Biochemist: The target is the DUF4440 domain-containing protein from Bacillaceae, and the binder is an antibody Fv, with VH and VL each numbered sequentially.
Target: MKRLSIFIMLLLVLTACGSSDPEELTLLEGEQADEVADYLRSYKENMIESVNTGDFNNLEPYLITNNSFYHSLRRYTSDLHGEGTTKQLNQFDVNAVYEDEIGEIHADVDEMVTLYERGEESEIFRELRFELVRGGDDSLRIVTIKERK
Starting design: VH: QVQLVQSGAEVKKPGASVKVSCRASGYWFDPYRYSWVRQAPGQGLEWMGWITPVNGDTDYSQKLQGRVTMTTDTSTNTVYMELRTLQSDDTAVYYCARDDFLGEMAPSKRGKYVWGQGTTVTVSS VL: DVVMTQSPLSLPVTLGQPASISCRSSQSLVRKNGDSDLNWFQQGPGQSPRRLIYKASNRDSGVPDRFSGSGSGTDFTLKISRVEAEDVGVYYCMQDSSKTHTFGGGTKVEIK

In silico complex, binder last:
Amino acid sequence: MKRLSIFIMLLLVLTACGSSDPEELTLLEGEQADEVADYLRSYKENMIESVNTGDFNNLEPYLITNNSFYHSLRRYTSDLHGEGTTKQLNQFDVNAVYEDEIGEIHADVDEMVTLYERGEESEIFRELRFELVRGGDDSLRIVTIKERK
Amino acid sequence: QVQLVQSGAEVKKPGASVKVSCRASGYWFDPYRYSWVRQAPGQGLEWMGWITPVNGDTDYSQKLQGRVTMTTDTSTNTVYMELRTLQSDDTAVYYCARDDFLGEMAPSKRGKYVWGQGTTVTVSS
Amino acid sequence: DVVMTQSPLSLPVTLGQPASISCRSSQSLVRKNGDSDLNWFQQGPGQSPRRLIYKASNRDSGVPDRFSGSGSGTDFTLKISRVEAEDVGVYYCMQDSSKTHTFGGGTKVEIK
Repeated sequence: MKRLSIFIMLLLVLTACGSSDPEELTLLEGEQADEVADYLRSYKENMIESVNTGDFNNLEPYLITNNSFYHSLRRYTSDLHGEGTTKQLNQFDVNAVYEDEIGEIHADVDEMVTLYERGEESEIFRELRFELVRGGDDSLRIVTIKERK
Repeated sequence: QVQLVQSGAEVKKPGASVKVSCRASGYWFDPYRYSWVRQAPGQGLEWMGWITPVNGDTDYSQKLQGRVTMTTDTSTNTVYMELRTLQSDDTAVYYCARDDFLGEMAPSKRGKYVWGQGTTVTVSS
Repeated sequence: DVVMTQSPLSLPVTLGQPASISCRSSQSLVRKNGDSDLNWFQQGPGQSPRRLIYKASNRDSGVPDRFSGSGSGTDFTLKISRVEAEDVGVYYCMQDSSKTHTFGGGTKVEIK
């Protein structure tokens, strides 16, 4: 049976320039929400590993290749690694997961990260919204990350 | 080295539009957030909105919603602010500013807010 | 929108003496992690603003230690321990605890 949501998600990707936030969100619960939360925790662990080791390859399956977020994240992780900066994840709480009217997934996350730079520490707290789509193989991909505040 | 350079002064009539540019240099433009702030003669600072080039995310002050549009061009490291349907009380100095918010790309080099030099827009009836 | 109220509007000060500026928000600026998202900016005559303080009490880089911020929640204070001639200008508080940002009305510091 064909999945209409795959077709809608393809149209969203084609029309995502100049994007505005969807007006209606439906809270996801149970197994669907847990799948997204586990996926995002795995993403964050791999993003931190990419900064700490300089190896971007394990991060690529979480991203849409060659979009502006992909290129920015690739540069960001490479620059931090090249400067000798390392990261530690202190907190990653996925508070809620939503689906919008066109099938895009939105996840609200609170995170705390410690940065280590040449003997200095700084703690950074963020309230984020991850925006995700599902591909043709039902895999999740991160489109972008926005701040909620 | 790190700087924001804005376009020159503008004189406009009521009902017209203005588009002010703000060009960044000396740093990686894309992951920062950029605000526009205006200041009428003899008055305080008024926040207009912000835009983040890396993902296109924006927010505008409620007062200006519907009249203001912010855009970016990452190939030229430039932020634009367009204000439409100008009135005389839109006469002000318009500033662009970079804050140190980077979203997922946490600032390892948190610096000062970087401000442009300001652009005077005069709306005369 | 969060309303930011500064006092006083004008603050004449003798060189070498302390100065204190108050800022009050219409709602709490405290984030889930306990930080208060309150900034202080300084604008000298004919100049663009510059940030002095972020998260209520942290000095931005290059800001002299005679500037200090305090407070949390809804009530905040900027102090200058010994006013110097270069401190003349208008001081603004600003909240960024929500997507919309709001400045206070400003406090003009001048030498009497």
None of these binders has been made or tested; the structures and the binding effects are all computed predictions. The first design carries VH N55->K in CDR-H2 and VL R31->F in CDR-L1. The N55 side chain hydrogen-bonds to the backbone of target I145, and R31 forms a salt bridge with target E127, close to like-charged target K149. How does it fare?

Structural biologist: Predicted affinity decreases sharply, so the template stays as it was. Neither new side chain can be placed reliably, which leaves no new contacts to interpret. One likely factor is that phenylalanine has no charge to pair with target E127, but the two mutations can't be separated.

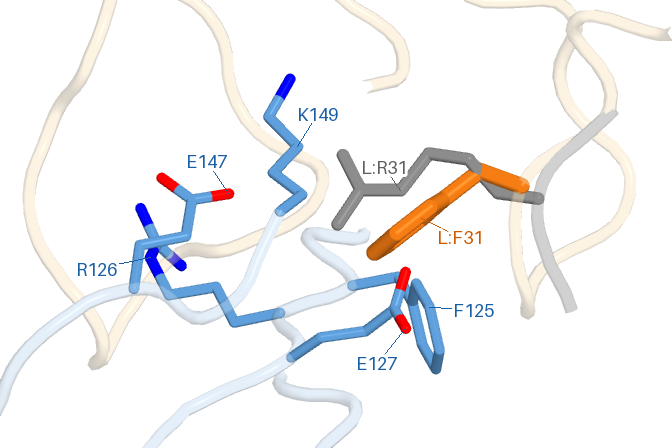
VL R31->F is laid onto the template's pose, with the old side chain gray, the new one orange and target F125, R126, E127, E147 and K149 blue. Each close-up shows one of several predicted models, with close polar atoms joined by dashes; the text counts only contacts that most of the models share.

Biochemist: The next design has one mutation, VH R33->I in CDR-H1. R33 forms a salt bridge with target E147, again with target K149 nearby. What happens when the charge goes?

Structural biologist: There is a large predicted loss, and R33 stays. I33 makes no lasting contact with the target, and VL K99 loses its packing against target R148. The likely reason is that uncharged isoleucine can't pair with target E147.

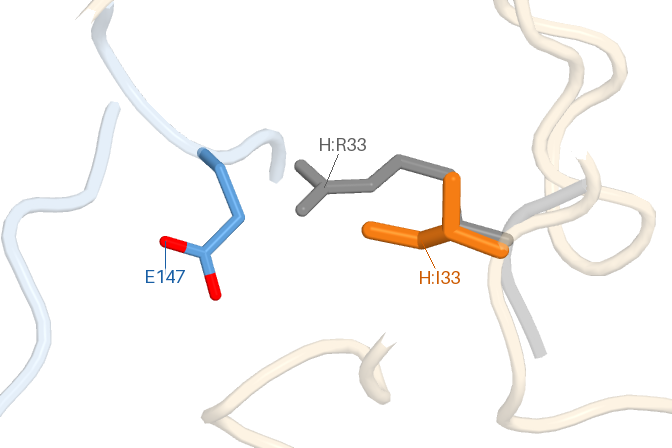
VH R33->I is shown beside target E147.

Biochemist: Now three mutations together: VH M105->F in CDR-H3, with VL S97->Y and K99->R in CDR-L3. M105 lies against target F69, S72, L73 and Y76. S97 just grazes target K149, while K99 forms a salt bridge with target D21 and rests on target R148 and K149.

Structural biologist: Predicted binding is improved, and all three are carried forward. F105 covers the same four target residues, and Y97 gains a hydrogen bond to target K149. R99 gives up target D21, bonds through its side chain to the backbone of target E147, and keeps target R148. An aromatic ring plausibly suits the patch around target F69 and Y76, but the gain belongs to the trio.

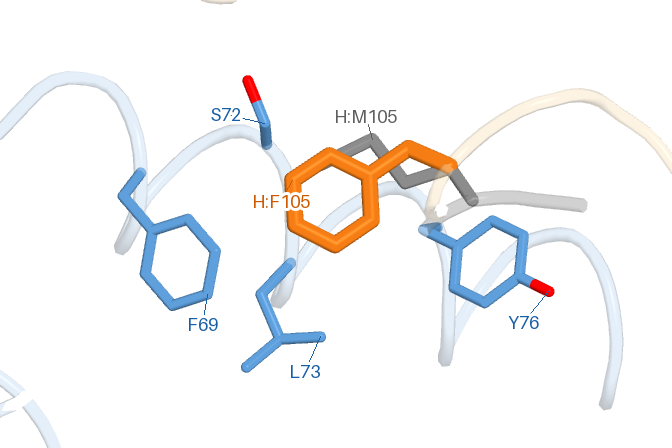
VH M105->F is shown with target F69, S72, L73 and Y76.

Biochemist: On that new template, VH D57->N in CDR-H2 joins VH L102->I in CDR-H3. D57 sits against target K146. L102 packs against target I124, and its backbone hydrogen-bonds to target R126.

Structural biologist: This design ranks lower in the predictions, and neither mutation is kept. N57 still rests on target K146, but I102 only grazes target R126 and E147. The lost hydrophobic contact with target I124 may be the cause, though N57 could contribute.

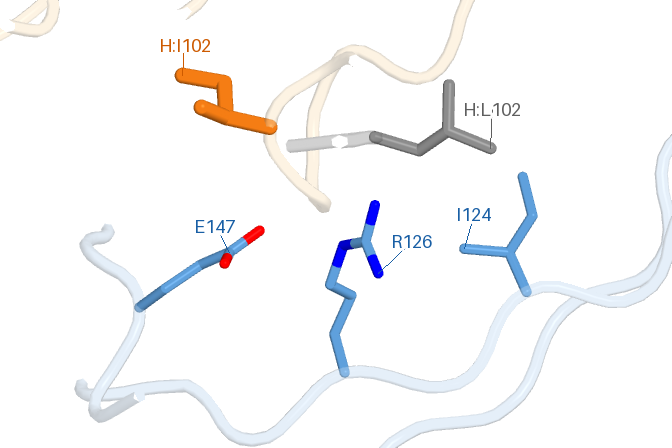
VH L102->I is shown with target I124, R126 and E147.

Biochemist: What about VH N55->D in CDR-H2 with VL N33->I in CDR-L1 and VL R99->E in CDR-L3? N55 bonds to the backbone of target I145, N33 lies on target F125, and R99 holds the backbone of target E147 and packs on target R148.

Structural biologist: Predicted affinity decreases, and the template stands. D55 now bonds to target T144 instead, I33 stays on target F125, and E99 moves to target K149. VH D57 even gains a salt bridge with target K146, which doesn't rescue the design. A likely problem is E99's negative charge in a region that includes target E147, but the trio hides each mutation's share.

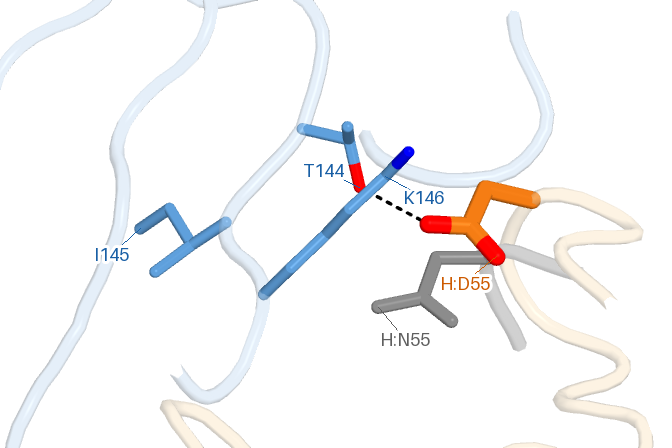
VH N55->D is shown with target T144, I145 and K146.

Biochemist: Next come VH V54->M in CDR-H2, VH F105->Y in CDR-H3 and VL Y97->D in CDR-L3. V54's backbone hydrogen-bonds to target S68, F105 covers target F69, S72, L73 and Y76, and Y97 bonds to target K149.

Structural biologist: The design scores below the template in the predictions, so all three are dropped. M54 packs against target S72 and the bond to target S68 is gone. Y105 keeps target F69 and Y76 and reaches target I145, but leaves target S72 and L73. D97 forms a salt bridge with target K149. Tyrosine's added polarity may suit this largely hydrophobic patch less well than phenylalanine.

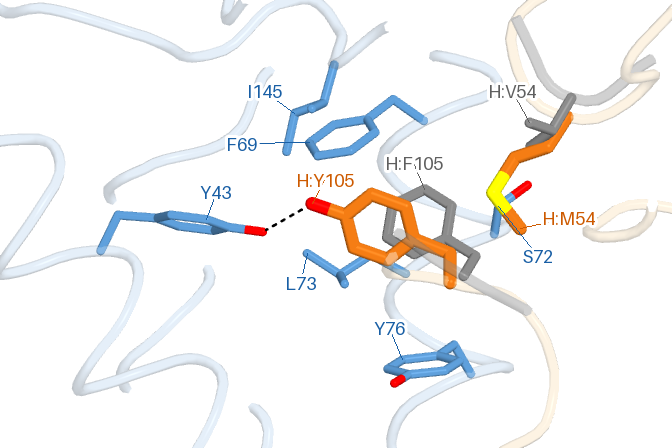
VH F105->Y and V54->M are shown with target Y43, F69, S72, L73, Y76 and I145.

Biochemist: Consider VH W28->S in CDR-H1 with VH A106->Y in CDR-H3. W28 spreads over target S72, R75 and Y76, while A106 has only a slight contact with target Y76.

Structural biologist: Predicted binding is reduced, and both mutations are discarded. S28 hydrogen-bonds to target D79, and Y106 touches target Y76 as lightly as alanine did. Small serine probably can't replace tryptophan's broad surface, though Y106 isn't cleared of blame.

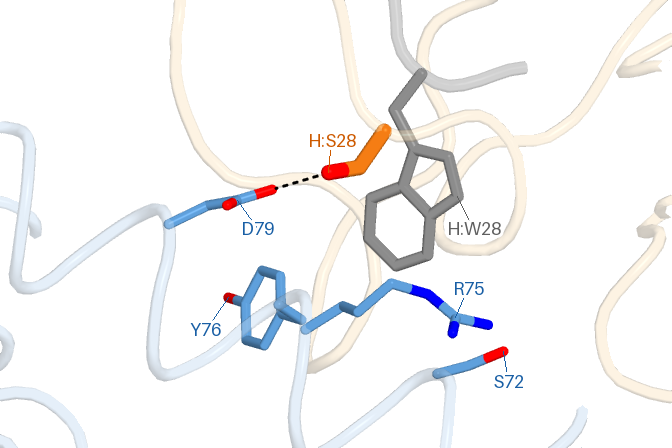
VH W28->S is shown with target S72, R75, Y76 and D79.

Biochemist: Another design changes W28 differently: VH W28->D, with VH F105->I and K109->L in CDR-H3. W28 and F105 have the contacts already described, and K109 skims target E117.

Structural biologist: It shows a predicted loss, and the template is unchanged. D28 forms a salt bridge with target R75 but sits near like-charged target D79. I105 keeps only target Y76, and L109 packs on target I124. Isoleucine, smaller and without a ring, likely covers the hydrophobic patch poorly, but the three effects are mixed.

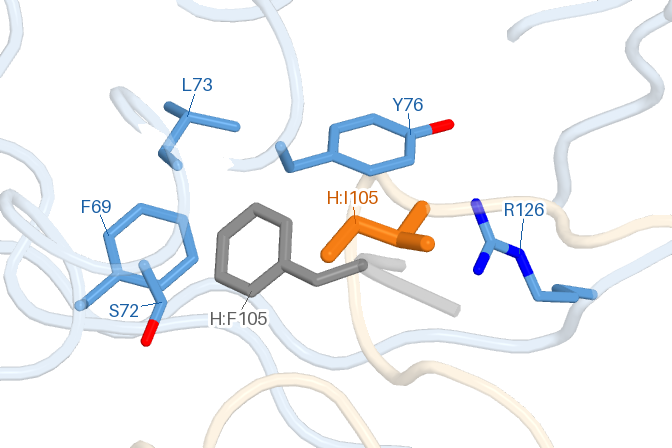
VH F105->I is shown with target F69, S72, L73, Y76 and R126.

Biochemist: VH A106->N in CDR-H3 comes alone. It puts a polar side chain where alanine lightly meets target Y76.

Structural biologist: Predicted affinity is essentially unchanged, and A106 remains in the template. N106 meets target Y76 just as lightly, so the swap probably puts little at stake.

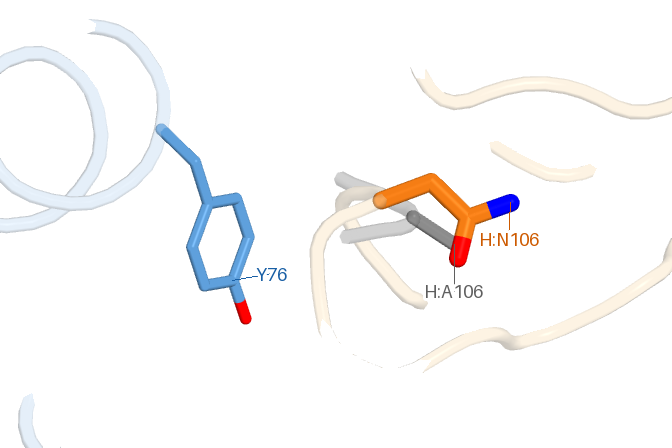
VH A106->N is shown beside target Y76.

Biochemist: Then VH D57->E in CDR-H2 is paired with VL R31->E in CDR-L1. D57 rests on target K146, and R31 forms a salt bridge with target E127.

Structural biologist: The pair ranks lower in the predictions and isn't kept. E57 still rests on target K146, whereas E31 has only slight contact with target F125 and K149. The likelier culprit is E31, whose negative charge can't pair with target E127, though E57 isn't excluded.

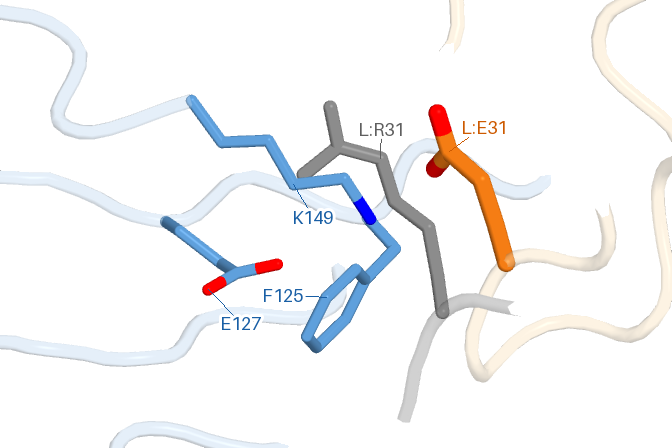
VL R31->E is shown with target F125, E127 and K149.

Biochemist: VH R33->K in CDR-H1 is a single mutation that keeps the positive charge. In the current template, R33 has no lasting contact with the target.

Structural biologist: Predicted affinity increases, and K33 enters the template. It forms a salt bridge with target E147. Nearby, VH D100 pairs with target R126, and VH F101 shifts from target E147 to target I124 and R126, although the G103 backbone loses its bond to target R126. Opposite charges likely explain K33's pairing; the contacts don't show why lysine does better here than arginine.

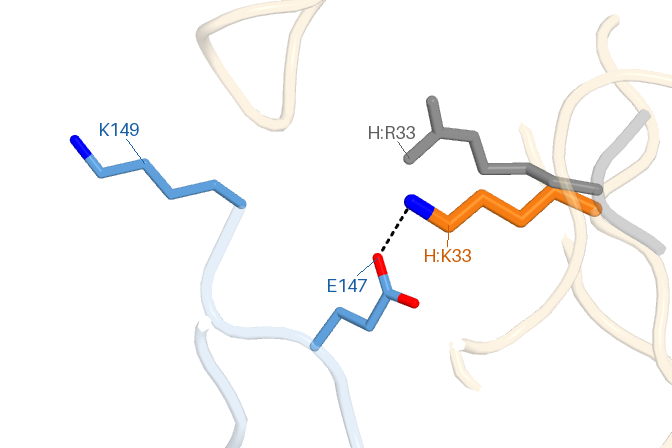
VH R33->K is shown with target E147 and K149.

Biochemist: With K33 in place, the next design has VH V54->I in CDR-H2 and VH L102->Y in CDR-H3. V54's backbone bonds to target S68, and L102 now lies against target K146 and E147.

Structural biologist: There is a predicted gain, and both mutations are carried forward. I54 keeps the backbone bond to target S68. Y102 keeps both neighbors and adds a side-chain hydrogen bond to the backbone of target E147. The F101 and G103 backbones also bond to target R126, while D57 leaves target K146. Tyrosine probably helps by combining a ring with a polar group, but I54 may share the credit.

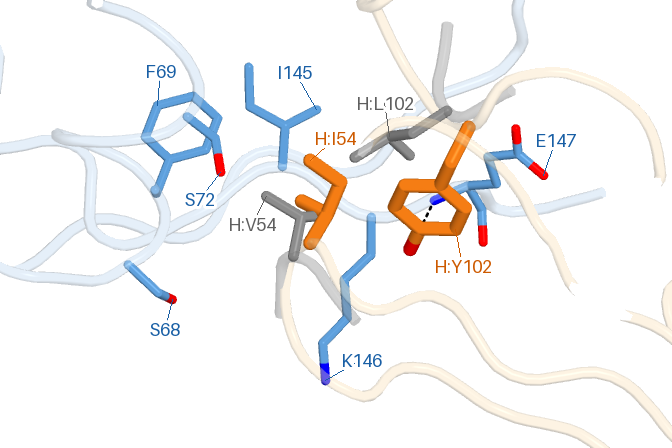
VH L102->Y and V54->I are shown with target S68, F69, S72, I145, K146 and E147.

Biochemist: VH S108->G in CDR-H3 stands alone. S108 hydrogen-bonds to target E83, and glycine has no side chain to do that.

Structural biologist: Predicted binding is about the same, and S108 stays. G108 makes only light contact with target L80, E83, T85 and E117. The bond to target E83 is therefore probably worth little.

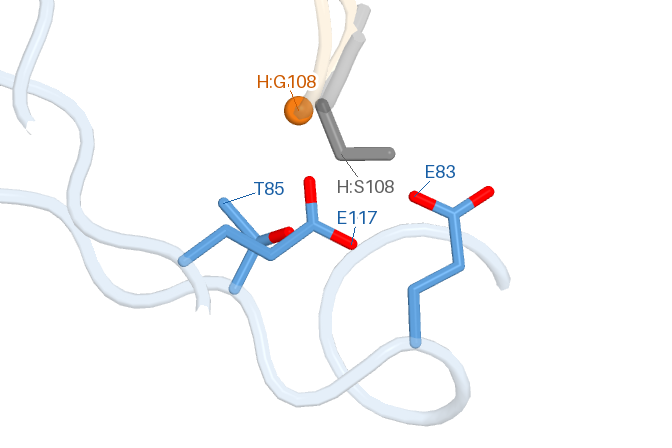
VH S108->G is shown with target E83, T85 and E117.

Biochemist: Two CDR-H3 aromatics change together in VH F101->Y and F105->D. F101 packs on target I124 and R126 and bonds to target R126 through its backbone. F105 still covers target F69, S72, L73 and Y76.

Structural biologist: Predicted affinity drops steeply, and both phenylalanines stay. Y101 has no lasting contact. D105 bonds to target Y76, pairs with target K87 and packs on target V113, but lies near like-charged target E111. VH D100 also loses target R126. A small, charged aspartate likely can't replace the ring at 105, though Y101 may share the damage.

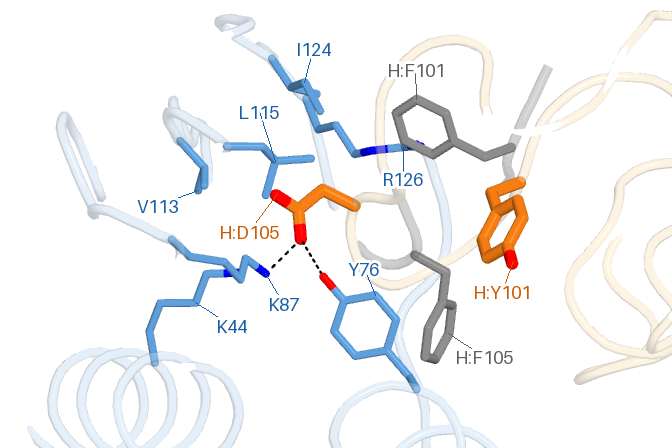
VH F105->D and F101->Y are shown with target K44, Y76, K87, V113, L115, I124 and R126.

Biochemist: What follows from VH K33->R in CDR-H1 with VH Y102->L and G103->F in CDR-H3? K33 pairs with target E147, Y102 packs on target K146 and E147 and bonds to the latter's backbone, and G103's backbone bonds to target R126 and E147.

Structural biologist: The design scores far below the template in the predictions, and nothing is kept. R33 has no lasting contact, L102 retains only a backbone bond to target R126, and F103 packs on target I145 without glycine's backbone bonds. Leucine's side chain can't hydrogen-bond as tyrosine's does, which is one probable cause among three changes.

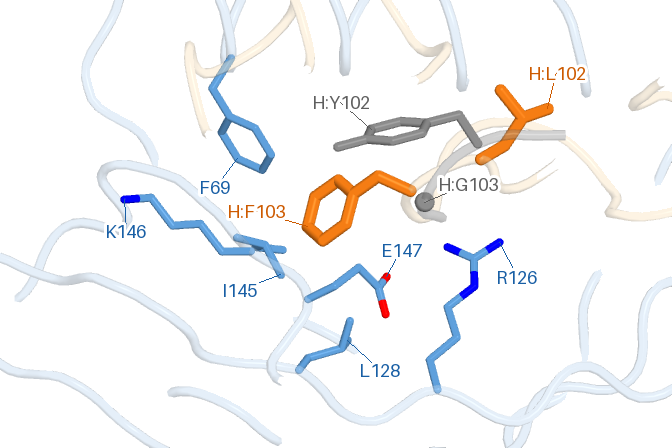
VH G103->F and Y102->L are shown with target F69, R126, L128, I145, K146 and E147.

Biochemist: VH G103->R in CDR-H3 tests that glycine alone, replacing it with a long, positively charged side chain near target E147.

Structural biologist: It brings a large predicted loss, and G103 stays. R103 keeps both backbone bonds, adds a salt bridge with target E147 and packs on target L128. Meanwhile D100 loses target R126, F101 loses its backbone bond there, and E104 loses its hydrogen bond to target Y43. Arginine's bulk probably disturbs the loop.

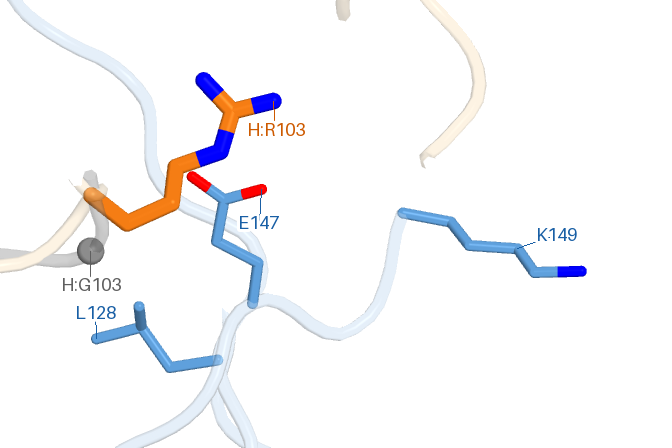
VH G103->R is shown with target L128, E147 and K149.

Biochemist: Which design stands best overall?

Structural biologist: The one that introduced VH V54->I and L102->Y. It also carries VH R33->K and M105->F and VL S97->Y and K99->R, and its predicted affinity is far above the starting design's.
Final design: VH: QVQLVQSGAEVKKPGASVKVSCRASGYWFDPYKYSWVRQAPGQGLEWMGWITPINGDTDYSQKLQGRVTMTTDTSTNTVYMELRTLQSDDTAVYYCARDDFYGEFAPSKRGKYVWGQGTTVTVSS VL: DVVMTQSPLSLPVTLGQPASISCRSSQSLVRKNGDSDLNWFQQGPGQSPRRLIYKASNRDSGVPDRFSGSGSGTDFTLKISRVEAEDVGVYYCMQDYSRTHTFGGGTKVEIK

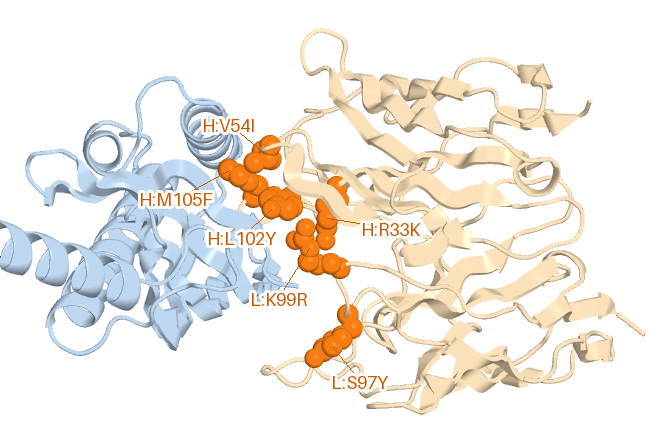
The whole final complex is shown with the target pale blue, the binder pale orange and the side chains that differ from the start as orange spheres.

Biochemist: So what does this target want from a binder?

Structural biologist: The predictions favor a VH-centered interface. Position 33 needs a positive charge for target E147, preferably lysine; isoleucine there is costly by itself. Position 103 should stay glycine, since arginine alone is very damaging despite its new salt bridge.

The other lessons are less certain because mutations came together. Position 105 favors phenylalanine against target F69, S72, L73 and Y76; designs with tyrosine, isoleucine or aspartate there all rank lower. Tryptophan at 28 looks worth keeping, as does phenylalanine at 101. Tyrosine at 102 and isoleucine at 54 arrive in one improved design, and N55 and D57 are safest left alone.

On VL, the predictions favor arginine at 31, facing target E127, and tyrosine at 97 with arginine at 99. Acidic replacements at all three appear only in weaker designs. VH 106 and 108 have some freedom: asparagine and glycine, respectively, change little. Above all, avoid trading a well-packed side chain for a new salt bridge, because an added charge pair often fails to make up for what is lost.